# Mutating a nanobody against a methyltransferase DNA binding domain

Our target is a methylated-DNA-[protein]-cysteine S-methyltransferase DNA binding domain-containing protein.

Target sequence: MPVDSFSERVIRVIGKIPKGKAATYGQIAAMVYSPRAARMVGQVLRHLPRRMTAPWHRVINSKGMISIENLNVPKPEQARRLQEEGIAVSFRDGNYWVDLKKYLWNPK

Starting nanobody, numbered sequentially along the chain: QVQLQESGGGLVQAGGSLRLSCAASGSISSADWITWYRQAPGKQREWVATMLKSGSTNYASSVEGRFTLSRDNAKNTVYLQMNSLKPEDTAVYYCNLVRNFKSYWGQGTQVTVSS

In silico complex, binder last:
Amino acid sequence: MPVDSFSERVIRVIGKIPKGKAATYGQIAAMVYSPRAARMVGQVLRHLPRRMTAPWHRVINSKGMISIENLNVPKPEQARRLQEEGIAVSFRDGNYWVDLKKYLWNPK
Amino acid sequence: QVQLQESGGGLVQAGGSLRLSCAASGSISSADWITWYRQAPGKQREWVATMLKSGSTNYASSVEGRFTLSRDNAKNTVYLQMNSLKPEDTAVYYCNLVRNFKSYWGQGTQVTVSS
Repeated sequence: MPVDSFSERVIRVIGKIPKGKAATYGQIAAMVYSPRAARMVGQVLRHLPRRMTAPWHRVINSKGMISIENLNVPKPEQARRLQEEGIAVSFRDGNYWVDLKKYLWNPK
Repeated sequence: QVQLQESGGGLVQAGGSLRLSCAASGSISSADWITWYRQAPGKQREWVATMLKSGSTNYASSVEGRFTLSRDNAKNTVYLQMNSLKPEDTAVYYCNLVRNFKSYWGQGTQVTVSS
């Protein structure tokens, strides 16, 4: 059997998120067959080297918000990277928001 | 707790080679991933290469084709073979290990590449 860790499965799924789309922590957790592990997905991303191929910036919470708990990165940096990919990001009440109805990744 | 010790740094002429070692006080086969970073004076720490638990490796574009990660699980050691060294590779090289959502760092080893 292949020796896959939870972290490796998360990295593989995140790598499939297309440019210009976003996914939620819970969606990634469900796709790696651990649907209650959204917080652990955040922990994987917190420790992932930033320049490694996985597009950590495309992962946000289920409300469409860039959240403090999910990444050890300043919120404006994640917002900027999403905007560079054509994702509209709004700012209100100190938080950054993405319209999930428009940008949520819908894998087949 | 995991303690990491880097070694194998030194002074080398451009075009030369070095092999860095990162020895761990515990099993490296249980690590989620092991990463080399480097930091030149006055610059931010730069990712160099990562080995995942499966043995899969990823490299920064600046070192790909020149640097190779490997490991020896029996010795709890990860190696970074650095070939075709350039003055731009001059830095302190740090080993980093992530396991169970905790990050462990070595103290670093100096690599100096003279022209």

Every structure and every effect on binding here is a prediction model's presumably reasonable guess, and none has been measured.

## Design 1: L52F

We begin in the binder's CDR2, where L52 rests against the target's E8, and replace the leucine with phenylalanine.

Predicted affinity is about the same. The ring keeps E8 and also reaches the target's I11 and M52, but the wider contact brings no evident gain. The starting design remains our parent, the best so far and the one we mutate next.

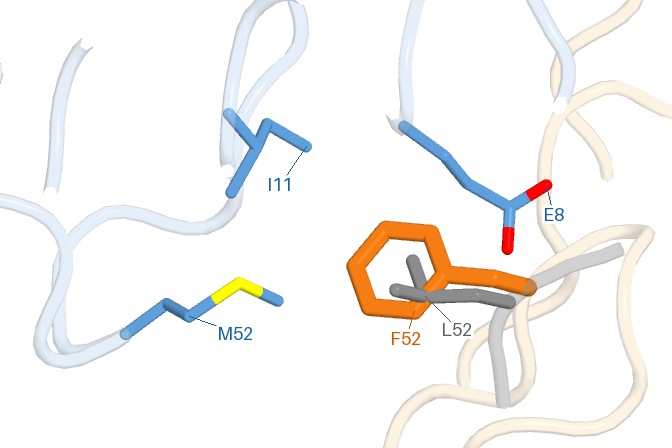
L52F beside target E8, I11 and M52, with the old side chain gray, the new one orange and target residues blue. These views use one predicted model apiece and draw its polar contacts as dashes; the text counts only contacts that most of the models share.

## Design 2: K102R

Over in CDR3, K102 only grazes the target's H47. Arginine keeps the positive charge and spreads it over a broader group.

The mutation is predicted to be harmless, though no help. R102 finds no lasting partner on the target, which suggests that this side chain contributes little. We keep the lysine.

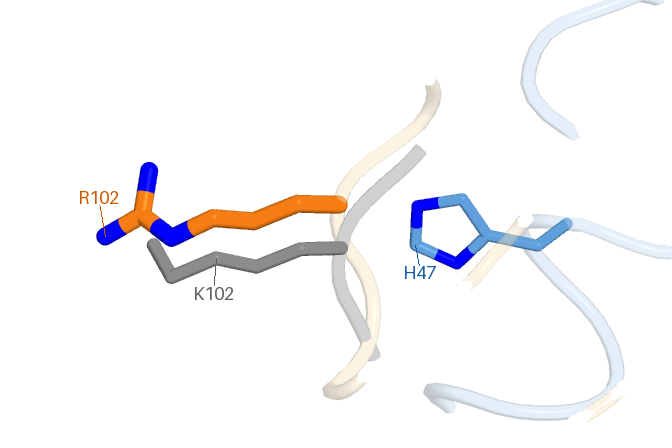
K102R with the target's H47.

## Design 3: W33L/S54D

Now we make two mutations together. W33, in CDR1, lies against the target's S7, I11, V44, H47 and L48, and becomes leucine. S54, in CDR2, hydrogen bonds to the target's E8 through both backbone and side chain, and becomes aspartate.

The predicted effect is strongly negative, and the binder can no longer be placed with confidence. Leucine may be too small to replace the tryptophan, and aspartate may repel E8. We cannot divide the blame, and we keep neither.

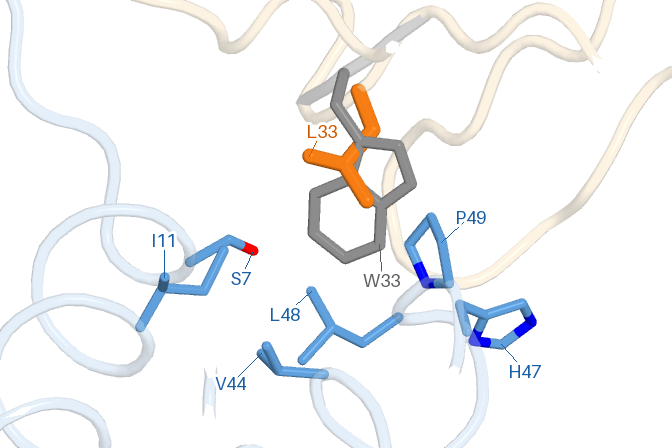
W33L laid onto the parent's pose, with target S7, I11, V44, H47, L48 and P49.

## Design 4: W33S

Here W33 changes alone. The ring that spans the target's S7, I11, V44, H47 and L48 gives way to a small, polar serine.

Predicted affinity is far lower, with no reliable picture of the complex. This time we can point to position 33 itself. Its broad, mostly nonpolar ring probably anchors the binder on the target's helices, so W33 stays.

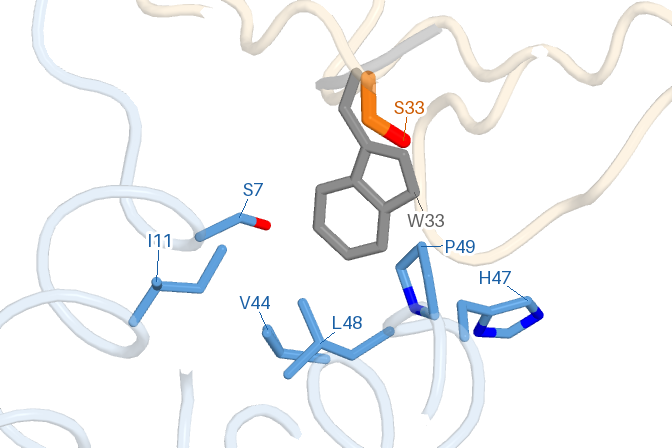
W33S laid onto the parent's pose, among target S7, I11, V44, H47, L48 and P49.

## Design 5: D32F/S103G

D32 in CDR1 touches the target's S7, and S103 in CDR3 just brushes the target's H47. We turn the first into phenylalanine and the second into glycine.

This pair is predicted to be very harmful, and we drop it. No trustworthy arrangement emerges, so contacts cannot tell us why. A bulky ring might crowd S7, or glycine might loosen CDR3.

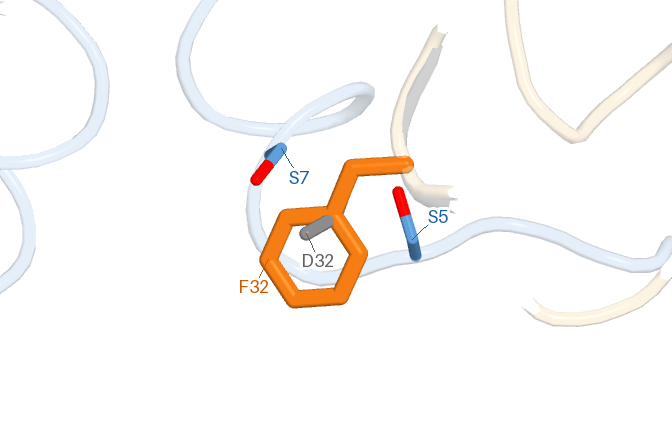
D32F laid onto the parent's pose, near target S5 and S7.

## Design 6: N58H

Back in CDR2, N58 sits against the target's M52. We exchange its amide for a histidine ring.

The predicted effect is positive, and N58H joins the parent. H58 still touches M52, and the binder's L52 now does too. Meanwhile D32 loses the target's S7, and W33 loses the target's I11 and V44. A flat ring may suit the methionine better, although these mixed changes do not clearly explain the gain.

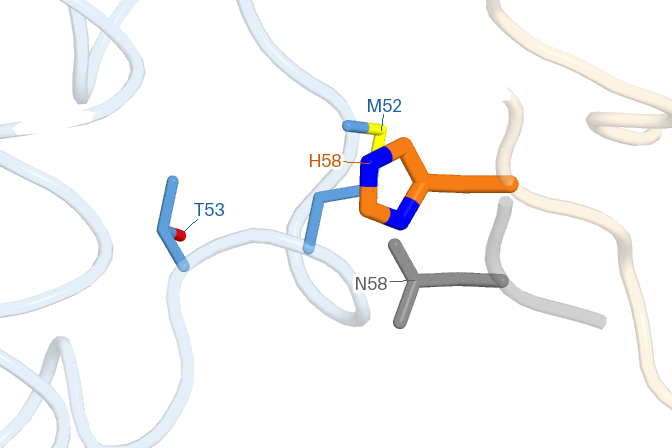
N58H with the target's M52 and T53.

## Design 7: L52Y

In this parent, L52 touches the target's E8 and M52. Suppose we give it a ring and a hydroxyl by making it tyrosine.

Predicted affinity is much lower, and the binder's placement becomes uncertain. Phenylalanine is tolerated in the starting design, so the hydroxyl is a plausible culprit, perhaps buried without a partner. The parents differ, though, which weakens that comparison. We keep leucine.

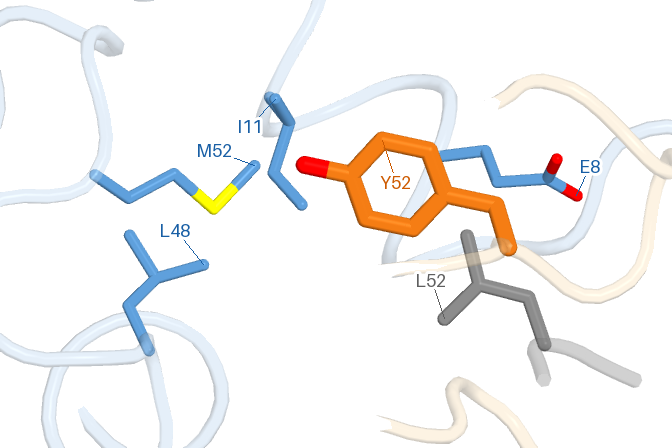
L52Y with target E8, I11, L48 and M52.

## Design 8: L52I

We take the same leucine, against the target's E8 and M52, and try its isomer, isoleucine.

The predicted effect is negative and large, leaving no convincing complex. Size and hydrophobicity hardly change, so shape is the likely reason: isoleucine branches right beside the backbone, where there may be little room. The parent stands.

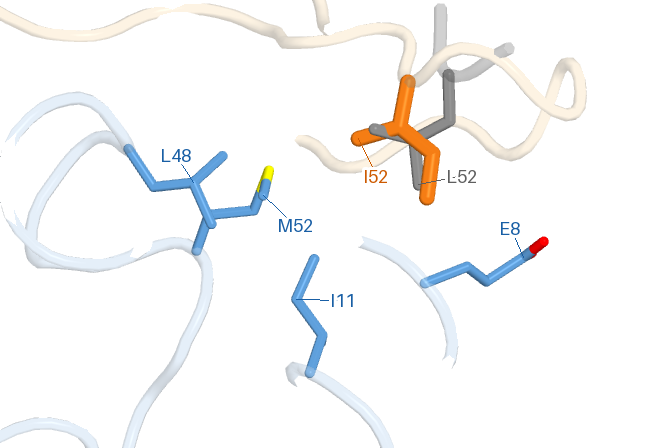
L52I beside target E8, I11, L48 and M52.

## Design 9: S54Y/S56R

Two CDR2 serines face the target's E8. S54 hydrogen bonds to it, while S56 hardly reaches it. They become tyrosine and arginine, respectively.

Predicted affinity is higher, and we carry both forward. Y54 gives up the hydrogen bond and lies along the target's V3, D4 and S5. R56 forms salt bridges with the target's D4 and E8, despite the like charge of target R12 nearby. Elsewhere, H58 gains a hydrogen bond to target E8, F101 reaches target H47, and L52 leaves target M52. Both loop packing and charge pairing could contribute, and this design does not separate them.

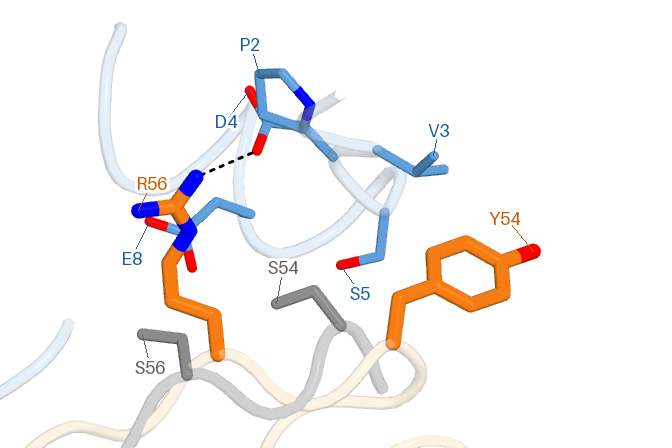
S54Y/S56R with target P2, V3, D4, S5 and E8.

## Design 10: Y54S/R56A

Next, Y54, on the target's V3, D4 and S5, returns to serine, and R56, paired with the target's D4 and E8, becomes alanine.

Together they are predicted to be harmful. S54 recovers its hydrogen bond to E8 and L52 regains target M52, but A56 scarcely meets E8, and H58 loses its bond there. The recovered contacts apparently cannot replace the loop packing and salt bridges, so we retain Y54 and R56.

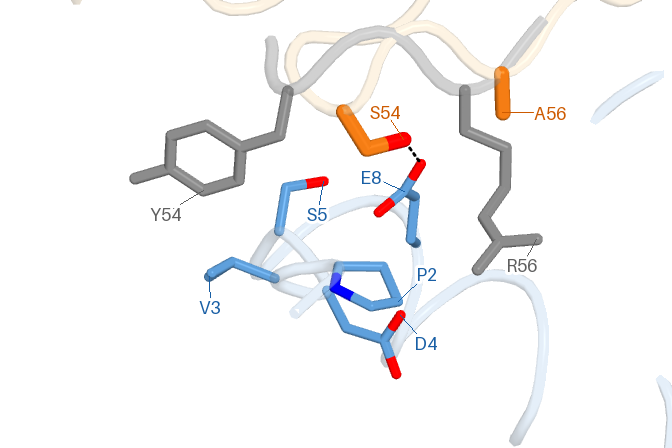
Y54S/R56A beside target P2, V3, D4, S5 and E8.

## Design 11: W33Q

W33 now rests on the target's S7, H47 and L48. Glutamine offers a flexible side chain that, like tryptophan, can donate a hydrogen bond.

Predicted affinity is far lower, and the binder has no dependable position. With serine and glutamine faring alike, it seems to be the large ring that matters, and we leave it in place.

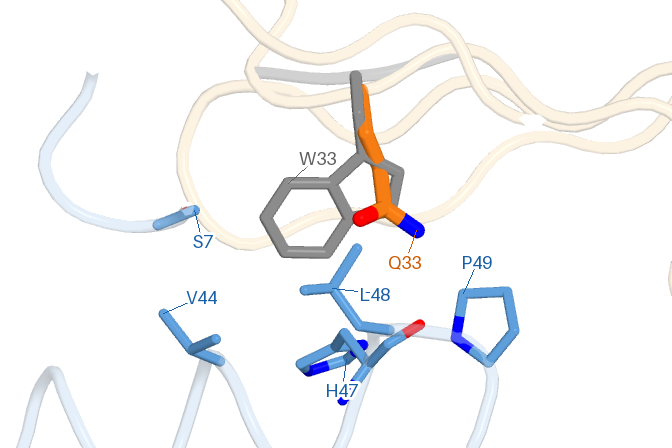
W33Q laid onto the parent's pose, with target S7, V44, H47, L48 and P49.

## Design 12: L52K

The binder's L52 currently touches the target's acidic E8. Lysine puts a positive charge at that position.

The mutation is predicted to be very harmful, and no clear binding arrangement survives. E8 might look like a partner, but the target's I11, L48 and M52 are also close, and burying a charge among them is probably costly. We discard it.

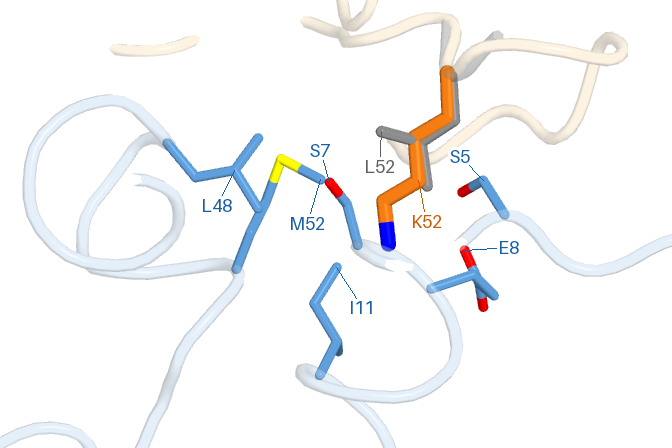
L52K laid onto the parent's pose, with target S5, S7, E8, I11, L48 and M52.

## Design 13: H58N

H58 leans on the target's M52 and hydrogen bonds to its E8. What happens if we restore the original asparagine?

The predicted effect is negative, so histidine stays. N58 keeps M52 but lacks the bond to E8, and F101 slips off the target's H47. That bond may matter, but histidine also helps in design 6 without it, so the ring's fit is the more consistent explanation.

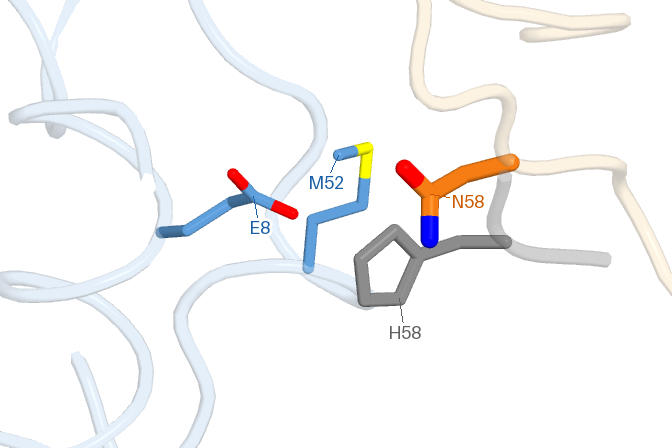
H58N with the target's E8 and M52.

## Design 14: Y54F

Y54 covers the target's V3, D4 and S5. Phenylalanine removes only its hydroxyl.

Predicted affinity is essentially unchanged. F54 holds on to V3 and S5 while losing D4, which suggests that the hydroxyl is dispensable. With nothing gained, the parent keeps tyrosine.

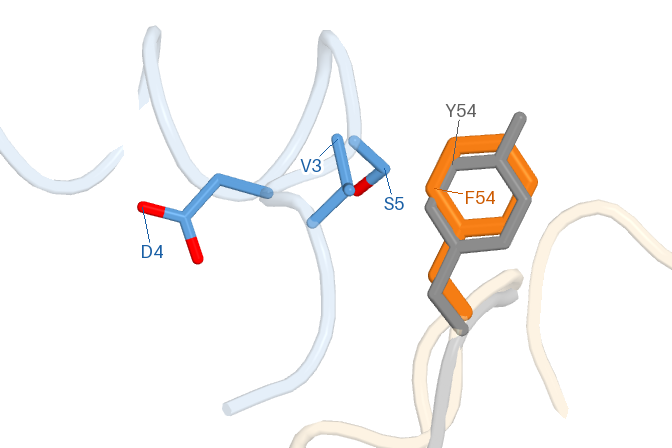
Y54F with target V3, D4 and S5.

## Design 15: F101G

We turn to CDR3, where F101 lies across the target's M40, Q43, V44 and H47. Glycine takes away the side chain.

Here the predicted effect is strongly negative, with no credible placement of the binder. The mutation probably uncovers a largely hydrophobic stretch of helix, and may also make CDR3 floppier. We keep F101.

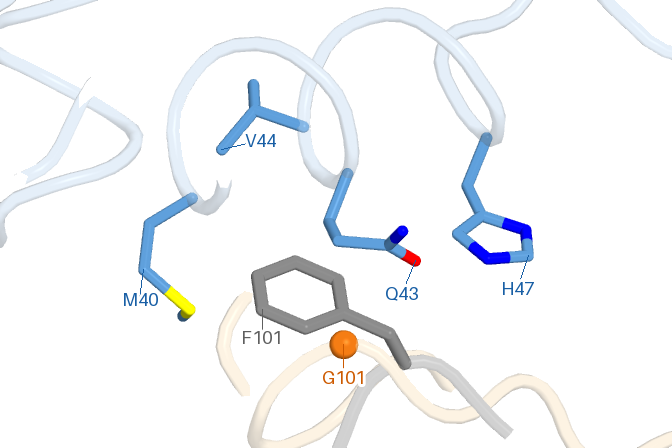
F101G laid onto the parent's pose, with target M40, Q43, V44 and H47.

## Design 16: F101W

Now that same phenylalanine, on the target's M40, Q43, V44 and H47, grows into tryptophan.

This is predicted to be harmless but no improvement, and the parent is unchanged. W101 touches Q43, V44 and H47 but not M40, and H58 loses its hydrogen bond to target E8. The helix seems to accept either aromatic ring.

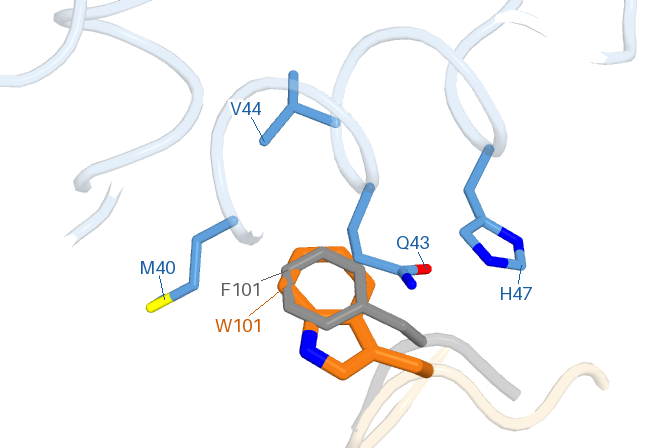
F101W beside target M40, Q43, V44 and H47.

## Design 17: T50I/H58M

T50 and H58 in CDR2 both touch the target's M52, and H58 also bonds to its E8. We make both more hydrophobic, with isoleucine at 50 and methionine at 58.

Predicted affinity is lower. Both keep M52, and I50 adds the target's P49. The binder's W33, L52 and Y54 pick up target V44, I11 and P2, respectively. But position 58 loses its hydrogen bond, R56 loses its salt bridge to target D4, and framework W47 and CDR3's F101 leave target R51 and H47. The new packing may not repay those losses. We cannot single out either mutation, and we take neither.

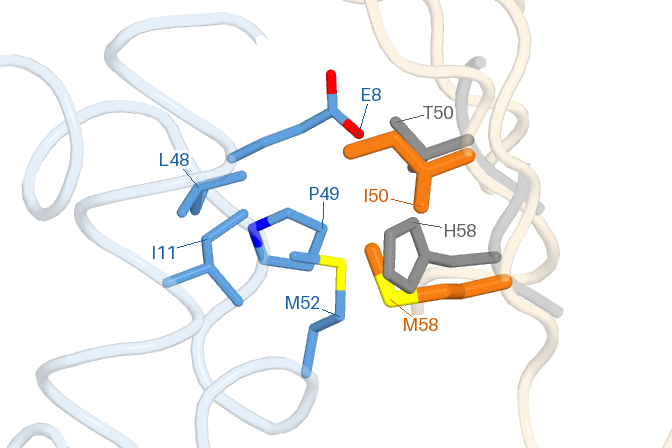
T50I/H58M with target E8, I11, L48, P49 and M52.

## Design 18: Y54L/F101V

Here two rings become aliphatic side chains. Y54, on the target's V3, D4 and S5, becomes leucine. F101, on the target's M40, Q43, V44 and H47, becomes valine.

The pair is predicted to be severely harmful, and the complex is too uncertain to read. Hydrophobicity alone seems insufficient at one or both sites. F101G makes us suspect the valine, but leucine could contribute too. Both rings stay.

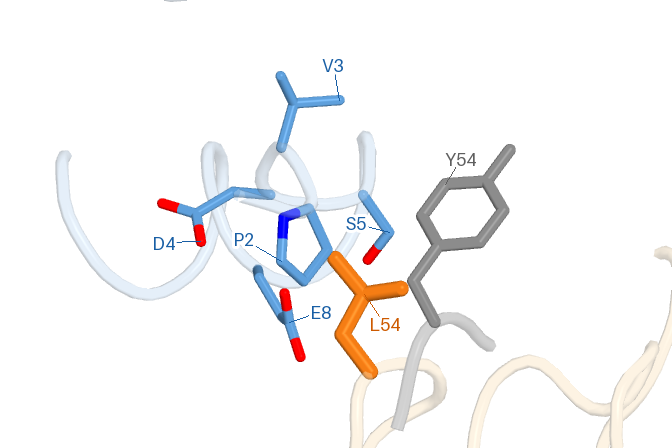
Y54L with target P2, V3, D4, S5 and E8.

## Design 19: L52F

We revisit phenylalanine in place of L52, which touches the target's E8, now with Y54, R56 and H58 as its CDR2 neighbours.

The mutation is predicted to be helpful, and we keep it. F52 nestles against the target's S7, E8, I11, L48 and M52. The binder's V98 gains target H47, while H58 loses its bond to E8. Since the same mutation is neutral in design 1, the altered neighbours presumably help seat the ring in this largely nonpolar patch.

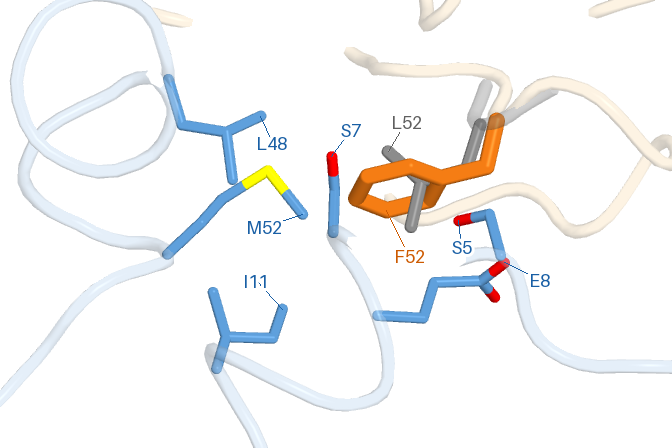
L52F with target S5, S7, E8, I11, L48 and M52.

## L52F/S54Y/S56R/N58H and what this target wants

That gives us our best design, with a confidently modelled interface and far higher predicted affinity than the start.

Final sequence: QVQLQESGGGLVQAGGSLRLSCAASGSISSADWITWYRQAPGKQREWVATMFKYGRTHYASSVEGRFTLSRDNAKNTVYLQMNSLKPEDTAVYYCNLVRNFKSYWGQGTQVTVSS

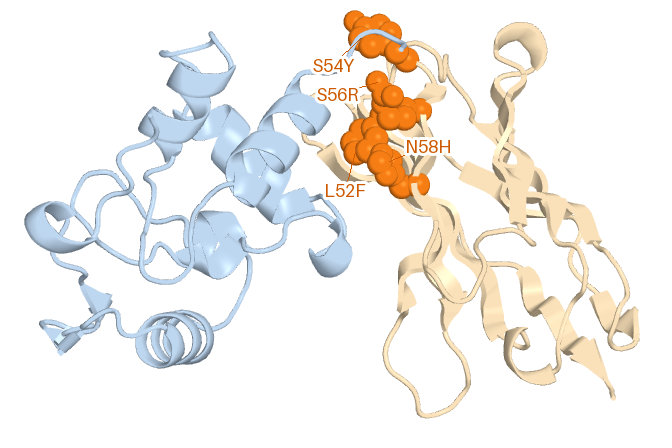
The whole final complex, with the target pale blue, the binder pale orange and the mutated side chains as orange spheres.

The predictions favor aromatic rings against the target's helices: tryptophan at binder position 33, on S7, H47 and L48, and phenylalanine or tryptophan at 101, along Q43, V44 and H47. Beside them, the binder's Y37, W47 and T50 cover the target's P49, R51 and M52, though we never test those positions alone.

In CDR2, they favor histidine at 58 against target M52, and tyrosine or phenylalanine at 54 on the target's N-terminal loop, together with arginine at 56 facing its acidic D4 and E8. With those neighbours present, phenylalanine is preferred at 52.

They argue against shrinking W33 or F101, against lysine, isoleucine or tyrosine at 52, and against the hydrophobic pair T50I/H58M. They also suggest that added contacts alone promise little, and that a neutral mutation deserves another try once its neighbours change.